The target is the HPt (histidine-containing phosphotransfer) domain-containing protein from Treponema.

Target sequence: MKIYDRQSALELVDNDEDLLSILVDSFLTENKFERPVLENLIACGKMTEAASYVHATKGAARQLCMEKLKASGQALEDVLRGKTGGDIPALINQMFSDYEEAHSVIK

Starting nanobody (VHH), numbered sequentially: QLQLVESGGGLVQAGGSMRLSCAASGSISDAIMGWHRQAPGKQRELVAAIFGTTILYDDSVKGRFTISRDNTKNTVYLQMNSLKVEDTAVYYCARFDLDGRPRLYWGQGTQVTVSS

Structure prediction before any mutation:
């Protein structure tokens, strides 16, 4: 799975470099995905809010064709919404690892 | 069927101001919204786009034009200040859906004419 598939992301916006740049800028400056925030939501039993927090980052990953981050985000979101079982601490670790990697590569 | 309706165009003297509005028939919160323009004999070009709080302007309008949106009214605005004759064009509202088909929607256009 790719960390950031720029060619596919560009195709999703009909090869418009300006549209891709606005999505990239949004991911770098507005998509704040922070481990303490997510873990606190879960610790307080706010599972719907935790799932929505994960969903926002997964959505950004989908639009930028960040296949690894999209996949780990989907797996974590499904568990937080009660759709599947899973090891929440391990899924959190995987998603944050993928997020940091994607954030580093897209620059 | 989603519709985009522009309003606010007309005739304005150089140096003047004008505000365009684009009312959408559905939610705009998850889309890239934008304004394009087409001057006589030219291709349609992007003027400004907004996605979330992230904004992009064409270099020719930076500092003079401001794009904004009101998600509760499903409306996008273009405030145009310090207008120049070269800003004369038909201005089109555009919506780009990141999911679904079709992805790109256009309004009917509104004429902006800047006289010297």
């Amino acid at each position: 799975m790719k960390i950031y598939d720029r060619q596919s992301a560009l195709e999703l916006v009909d090869n418009d470099e300006d549209l891709l740049s606005i999505l990239v800028d949004s991911f770098l400056t507005e998509n704040k995905f922070e481990r303490p925030v997510l873990e606190n939501l879960i610790a307080c039993g706010k599972m719907t809010e935790a799932a929505s927090y994960v969903h926002a980052t997964k959505g950004a990953a989908r639009q930028l064709c960040m296949e690894k981050l999209k996949a780990s985000g989907q797996a974590l979101e499904d568990v937080l919404r009660g759709k599947t079982g899973g090891d929440i601490p391990a899924l959190i670790n995987q998603m944050f690892s993928d997020y940091e990697e994607a954030h580093s590569v897209i620059k | 069927q989603l519709q985009l309706v522009e309003s606010g165009g007309g005739l304005v003297q150089a140096g003047g101001s004008m505000r365009l509005s684009c009312a959408a028939s559905g939610s705009i919160s998850d889309a890239i919204m934008g304004w394009h323009r087409q001057a006589p004999g030219k291709q349609r070009e992007l003027v400004a786009a907004i996605f979330g709080t992230t904004i992009l302007y064409d270099d020719s309008v930076k500092g003079r034009f401001t794009i904004s949106r009101d998600n509760t009214k499903n409306t996008v605005y273009l405030q145009m200040n310090s207008l120049k004759v070269e800003d004369t064009a038909v201005y089109y509202c555009a919506r780009f859906d990141l999911d679904g088909r079709p992805r790109l929607y256009w309004g009917q256009g509104t004429q902006v004419t800047v006289s010297s």

All structures and binding changes here were predicted computationally, and none was confirmed by measurement.

## Candidate 1: F51A

Binding was evaluated for F51A in the binder's CDR2, which was predicted to hurt it. The mutation cut an aromatic ring back to a methyl group. Neither this candidate nor the starting design could be placed reliably on the target, so contacts could not explain the difference.

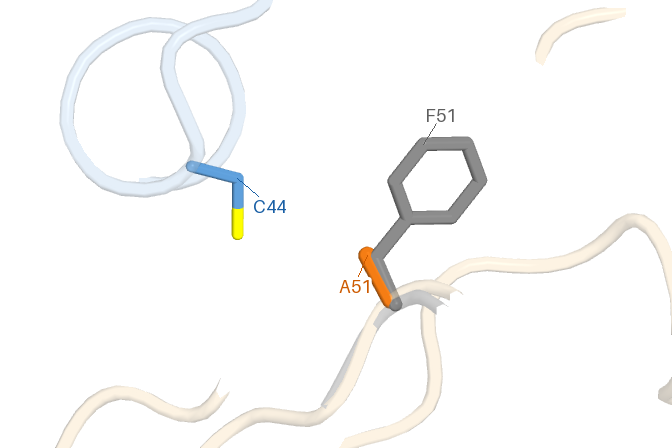
F51A near target Cys44, with the old binder laid onto the new pose, the old side chain gray, the new one orange and target residues blue. Only one of the repeated predictions is pictured each time, with dashes for its possible hydrogen bonds; the text goes by what most predictions agree on, which may be fewer bonds.

## Candidate 2: F51Y

What F51Y did, basically, was boost predicted binding, making this the best design so far. The binder now had a defined pose, with Tyr51 against the target's helical Ile22, Leu23 and Ser26. A ring tipped with a hydroxyl plausibly suited this patch, where greasy side chains bordered a polar one.

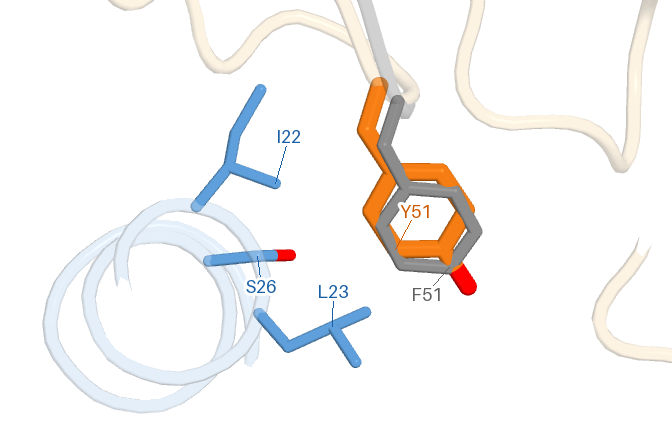
F51Y with target Ile22, Leu23 and Ser26.

## Candidate 3: L98N

Adding L98N to the binder was expected to make binding far weaker, so Leu98 stayed. This CDR3 leucine had rested against target Leu23 and Gln63, and with asparagine the pose became uncertain. The two are similar in size, which suggested that hydrophobic character mattered here.

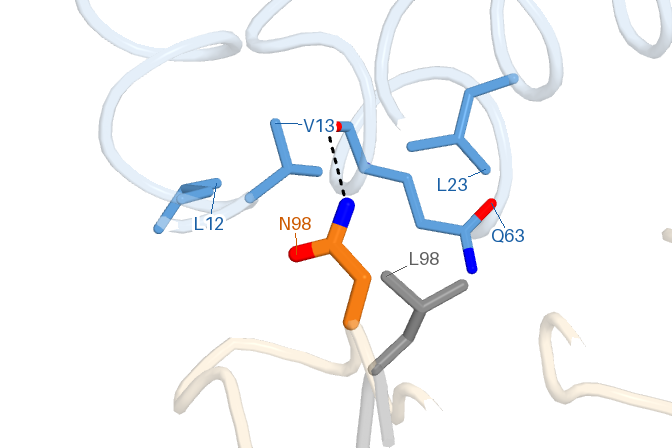
L98N with target Leu12, Val13, Leu23 and Gln63.

## Candidate 4: F96Y

The F96Y variant was one to drop, predicted to bind worse. Phe96 in CDR3 had sat against target Val13, Asp14 and Leu19, whereas tyrosine gave no dependable placement. The added hydroxyl may have lacked room or a hydrogen-bond partner, although the same swap had helped at position 51.

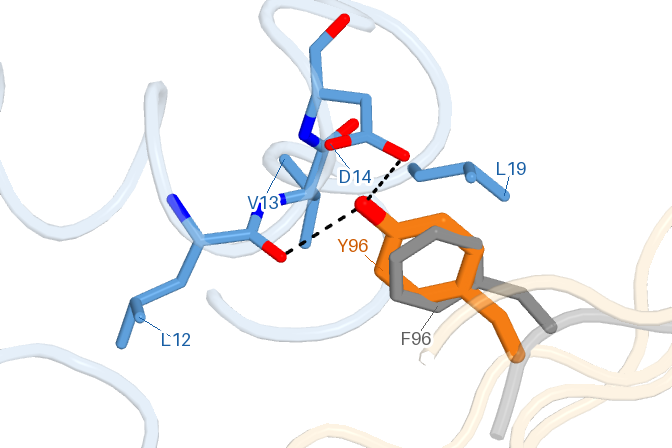
F96Y with target Leu12, Val13, Asp14 and Leu19.

## Candidate 5: L98Y

When L98Y was evaluated, it hurt predicted binding badly and was discarded. Leucine's fit against target Leu23 and Gln63 gave way to an unresolved pose. Tyrosine offers plenty of nonpolar surface, so the site probably also cared about size and shape.

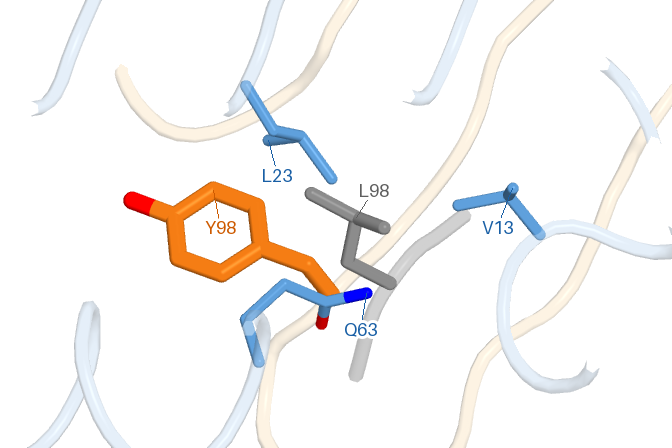
L98Y with target Val13, Leu23 and Gln63.

## Candidate 6: I32L

In essence, I32L reduced computed binding, and Ile32 was retained. This CDR1 residue had nestled against target Leu19, Ile22 and Leu23, but the leucine version could not be positioned with confidence. As the two are isomers, isoleucine's branching probably matched this hydrophobic helix face better.

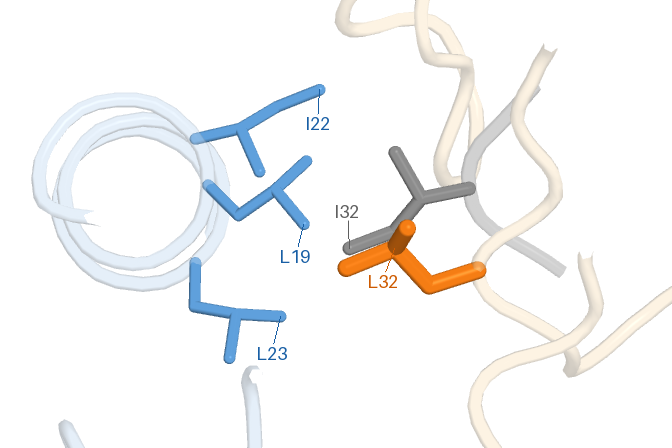
I32L with target Leu19, Ile22 and Leu23.

## Candidate 7: L56H

Putting L56H into CDR2 was predicted to weaken binding, so it was left out. Leu56 had leaned on target Asp18. Histidine can in principle hydrogen-bond to an aspartate, but no trustworthy pose emerged to support such a pairing.

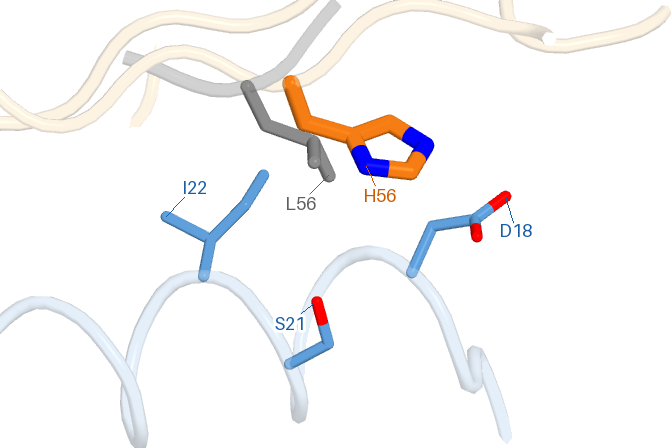
L56H with target Asp18, Ser21 and Ile22.

## Candidate 8: F96L

The F96L variant was a clear drop, with far worse modelled binding. Without the ring that had covered target Val13, Asp14 and Leu19, the binder's placement was uncertain. Since tyrosine had also fared worse, this spot seemed to prefer a broad, wholly nonpolar ring.

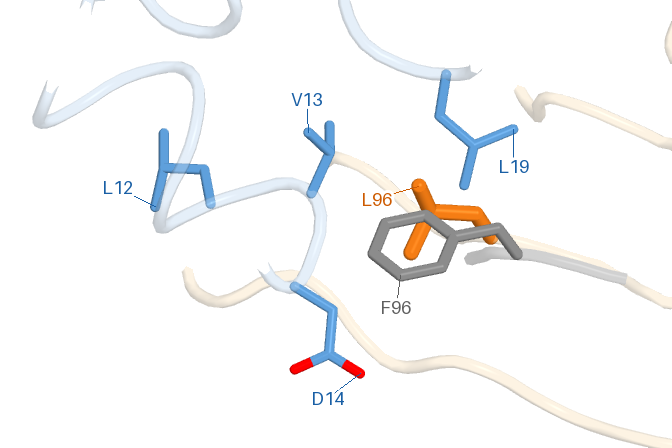
F96L with target Leu12, Val13, Asp14 and Leu19.

## Candidate 9: L56F

Binding was computed for L56F, which hurt it, so Leu56 remained. Its contact with target Asp18 again gave way to an unreliable pose. Both histidine and phenylalanine had fallen short, perhaps because a flat ring fitted less well than a branched aliphatic chain.

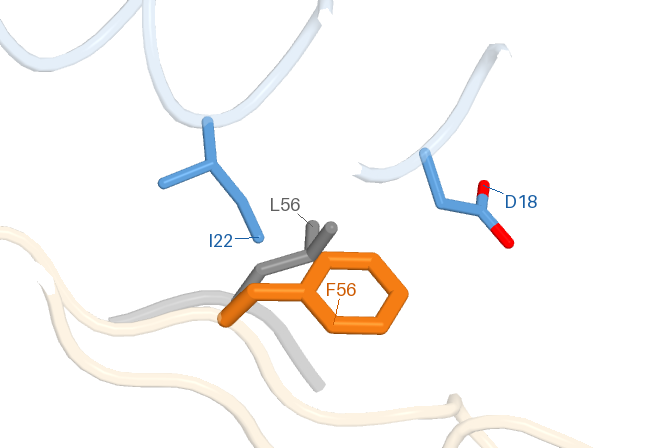
L56F with target Asp18 and Ile22.

## Candidate 10: L104R

What L104R did was boost predicted binding by a large margin, and it joined F51Y in the best design so far. Leu104 in CDR3 had made no lasting contact with the target. Arg104 formed a salt bridge with Asp16 in a target loop, and that new charge pair likely drove the gain.

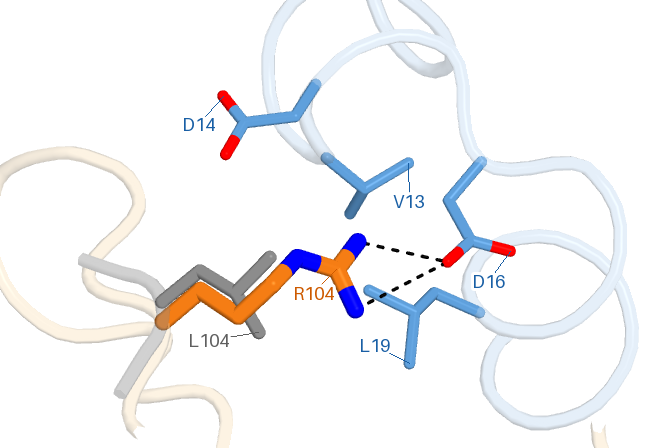
L104R with target Val13, Asp14, Asp16 and Leu19.

## Candidate 11: Y51I

Adding Y51I was expected to make binding weaker, so Tyr51 was kept. Tyrosine had spanned target Ile22, Leu23 and Ser26, while isoleucine reached only Ile22. Binder Arg103 picked up packing against target Leu12, but apparently too little to offset the lost coverage of the helix.

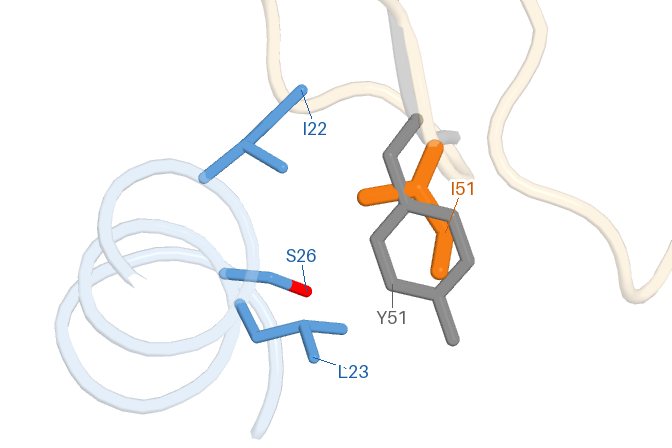
Y51I with target Ile22, Leu23 and Ser26.

## Candidate 12: G52D

The G52D variant was dropped for worse predicted binding. Gly52 in CDR2 had only grazed target Glu30, and aspartate held no consistent contact at all. Placing a negative charge near that glutamate may have caused repulsion.

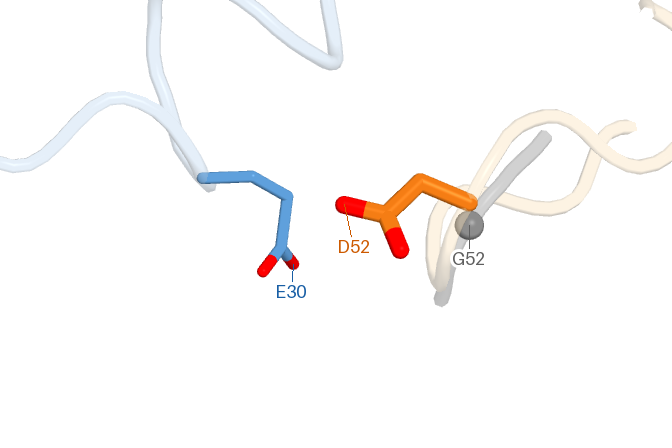
G52D with target Glu30.

## Candidate 13: T54S

Binding was modelled for T54S in CDR2, which neither helped nor hurt, so Thr54 stayed. Both residues lay against target Ile22, Asp25 and Ser26 and hydrogen-bonded to Glu30 through their backbone. Serine lost threonine's side-chain bond to Glu30 but gained bonds to Asp25 and the backbone of Ser26, seemingly an even trade.

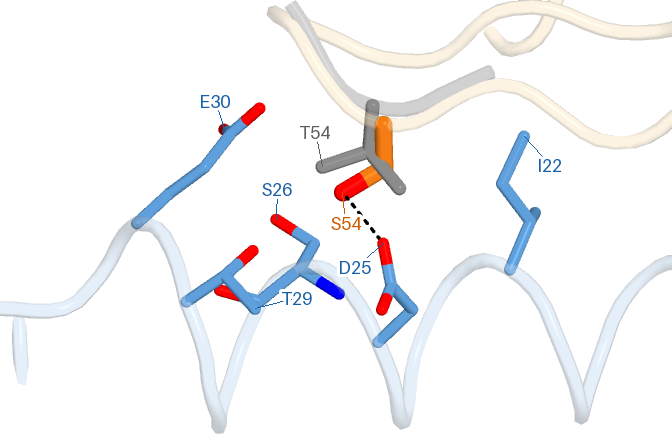
T54S with target Ile22, Asp25, Ser26, Thr29 and Glu30.

## Candidate 14: I32W

Put simply, I32W cut predicted binding sharply and was rejected. Isoleucine had fitted against target Leu19, Ile22 and Leu23, whereas tryptophan left the pose undetermined. The indole was probably too bulky for a site where even leucine had been a setback.

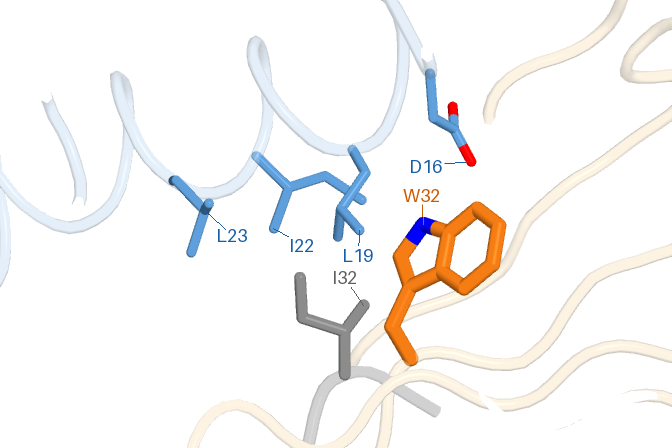
I32W with target Asp16, Leu19, Ile22 and Leu23.

## Candidate 15: G52R

Adding G52R was predicted to make binding tighter, and it was carried forward with F51Y and L104R. Glycine had brushed target Glu30, and arginine made only glancing contact with Ser26 and Glu30, so direct contacts hardly explained the gain. Longer-range attraction to the glutamate was plausible and would fit the opposite result with aspartate.

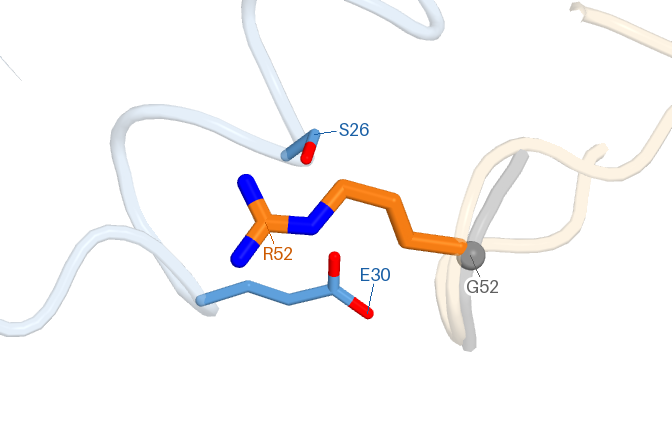
G52R with target Ser26 and Glu30.

## Candidate 16: I55R

The I55R variant brought no gain and no loss in computed binding, and was not adopted. Either side chain at this CDR2 position merely skimmed target Ile22, suggesting a peripheral role. Binder Arg52 settled more closely against target Glu30, without any net benefit.

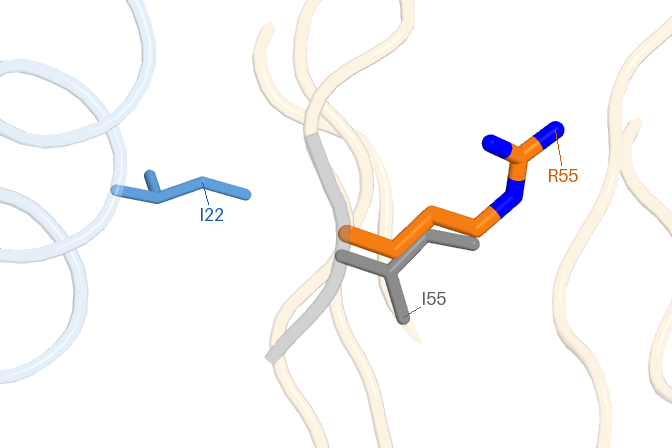
I55R with target Ile22.

## Candidate 17: R52Y

On evaluation, R52Y hurt predicted binding, so Arg52 stayed. Tyrosine kept a faint contact with target Glu30 and lost the one with Ser26. With contacts this light, the missing positive charge seemed the likelier cause, since a large side chain alone did not reproduce arginine's benefit.

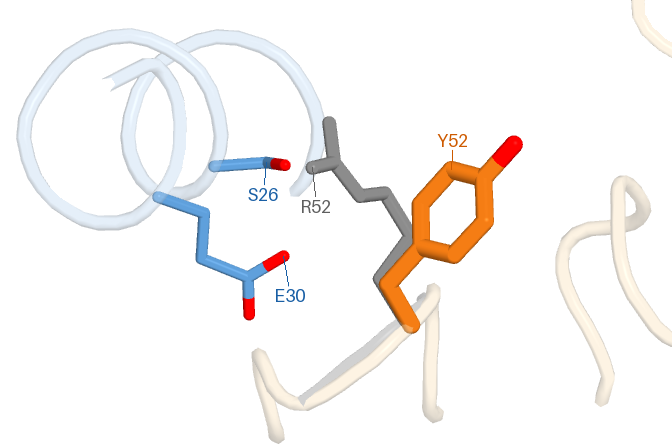
R52Y with target Ser26 and Glu30.

## Candidate 18: L98S

What L98S did, basically, was reduce modelled binding severely, and it was set aside. Serine hydrogen-bonded to target Gln63 but gave up leucine's packing against Leu23 and Gln63. Binder Pro102 gained contact with target Leu12, while binder Asp99 lost its salt bridge to target Arg62 and binder Arg103 lost its hydrogen bond to the Leu12 backbone. Leu98 may therefore have helped hold CDR3 in position.

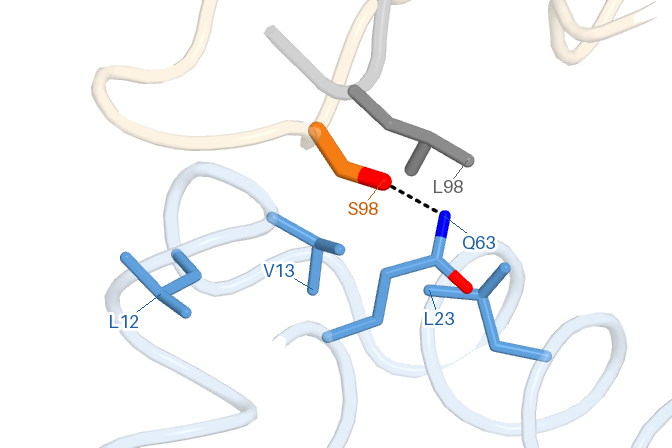
L98S with target Leu12, Val13, Leu23 and Gln63.

## Candidate 19: T54L

Introducing T54L was expected to make binding far weaker, so Thr54 was retained. Leucine still lay against target Ile22, Asp25 and Ser26, and it packed against Glu30, as binder Arg52 and Thr53 now did too. However, the hydrogen bond to Glu30 was gone. Given that serine had been tolerated, a small hydroxyl-bearing side chain appeared to matter more than extra packing.

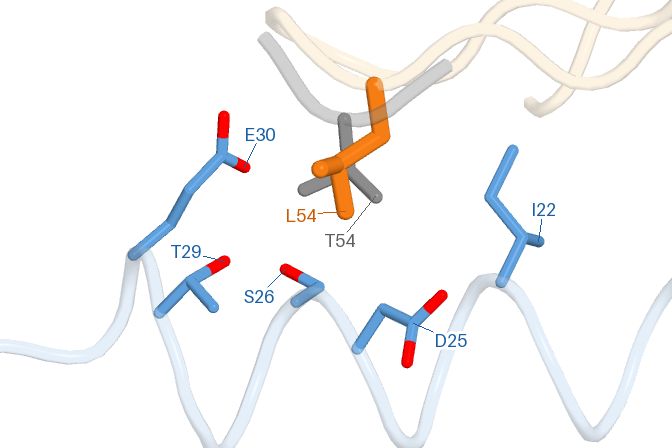
T54L with target Ile22, Asp25, Ser26, Thr29 and Glu30.

The best design overall was candidate 15, carrying F51Y, G52R and L104R. It had a confidently modelled interface and was predicted to bind far better than the start.

Final sequence: QLQLVESGGGLVQAGGSMRLSCAASGSISDAIMGWHRQAPGKQRELVAAIYRTTILYDDSVKGRFTISRDNTKNTVYLQMNSLKVEDTAVYYCARFDLDGRPRRYWGQGTQVTVSS

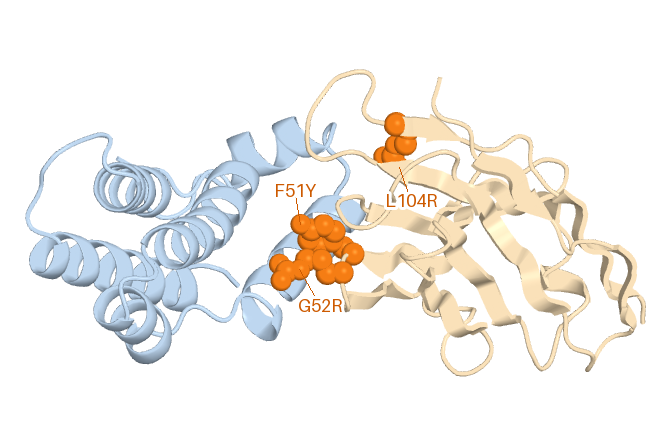
The final complex, with the target pale blue, the binder pale orange and the side chains that differ from the start as orange spheres.

Against this target, the predictions favored a closely fitted hydrophobic core over its helical Leu19, Ile22 and Leu23. On the binder, that meant a beta-branched isoleucine at 32, tyrosine at 51, a plain phenyl ring at 96 and leucine at 98, where every replacement tried was very costly. Binder Leu56 and framework Leu46 added packing against target Asp18.

Around that core, the models favored complementary charges and hydrogen bonds: arginine at 104 for target Asp16, arginine at 52 near target Glu30, and threonine or serine at 54. Binder Thr53, Asp99 and Arg103 bonded to target Glu30, Arg62 and the Leu12 backbone, respectively, though none was varied. The changes to avoid, by these predictions, were reshaping or enlarging the aliphatic core residues, removing the rings at 51 or 96, adding polarity at 96 or 98, and placing a ring at 56, an acid at 52 or a larger nonpolar side chain at 54.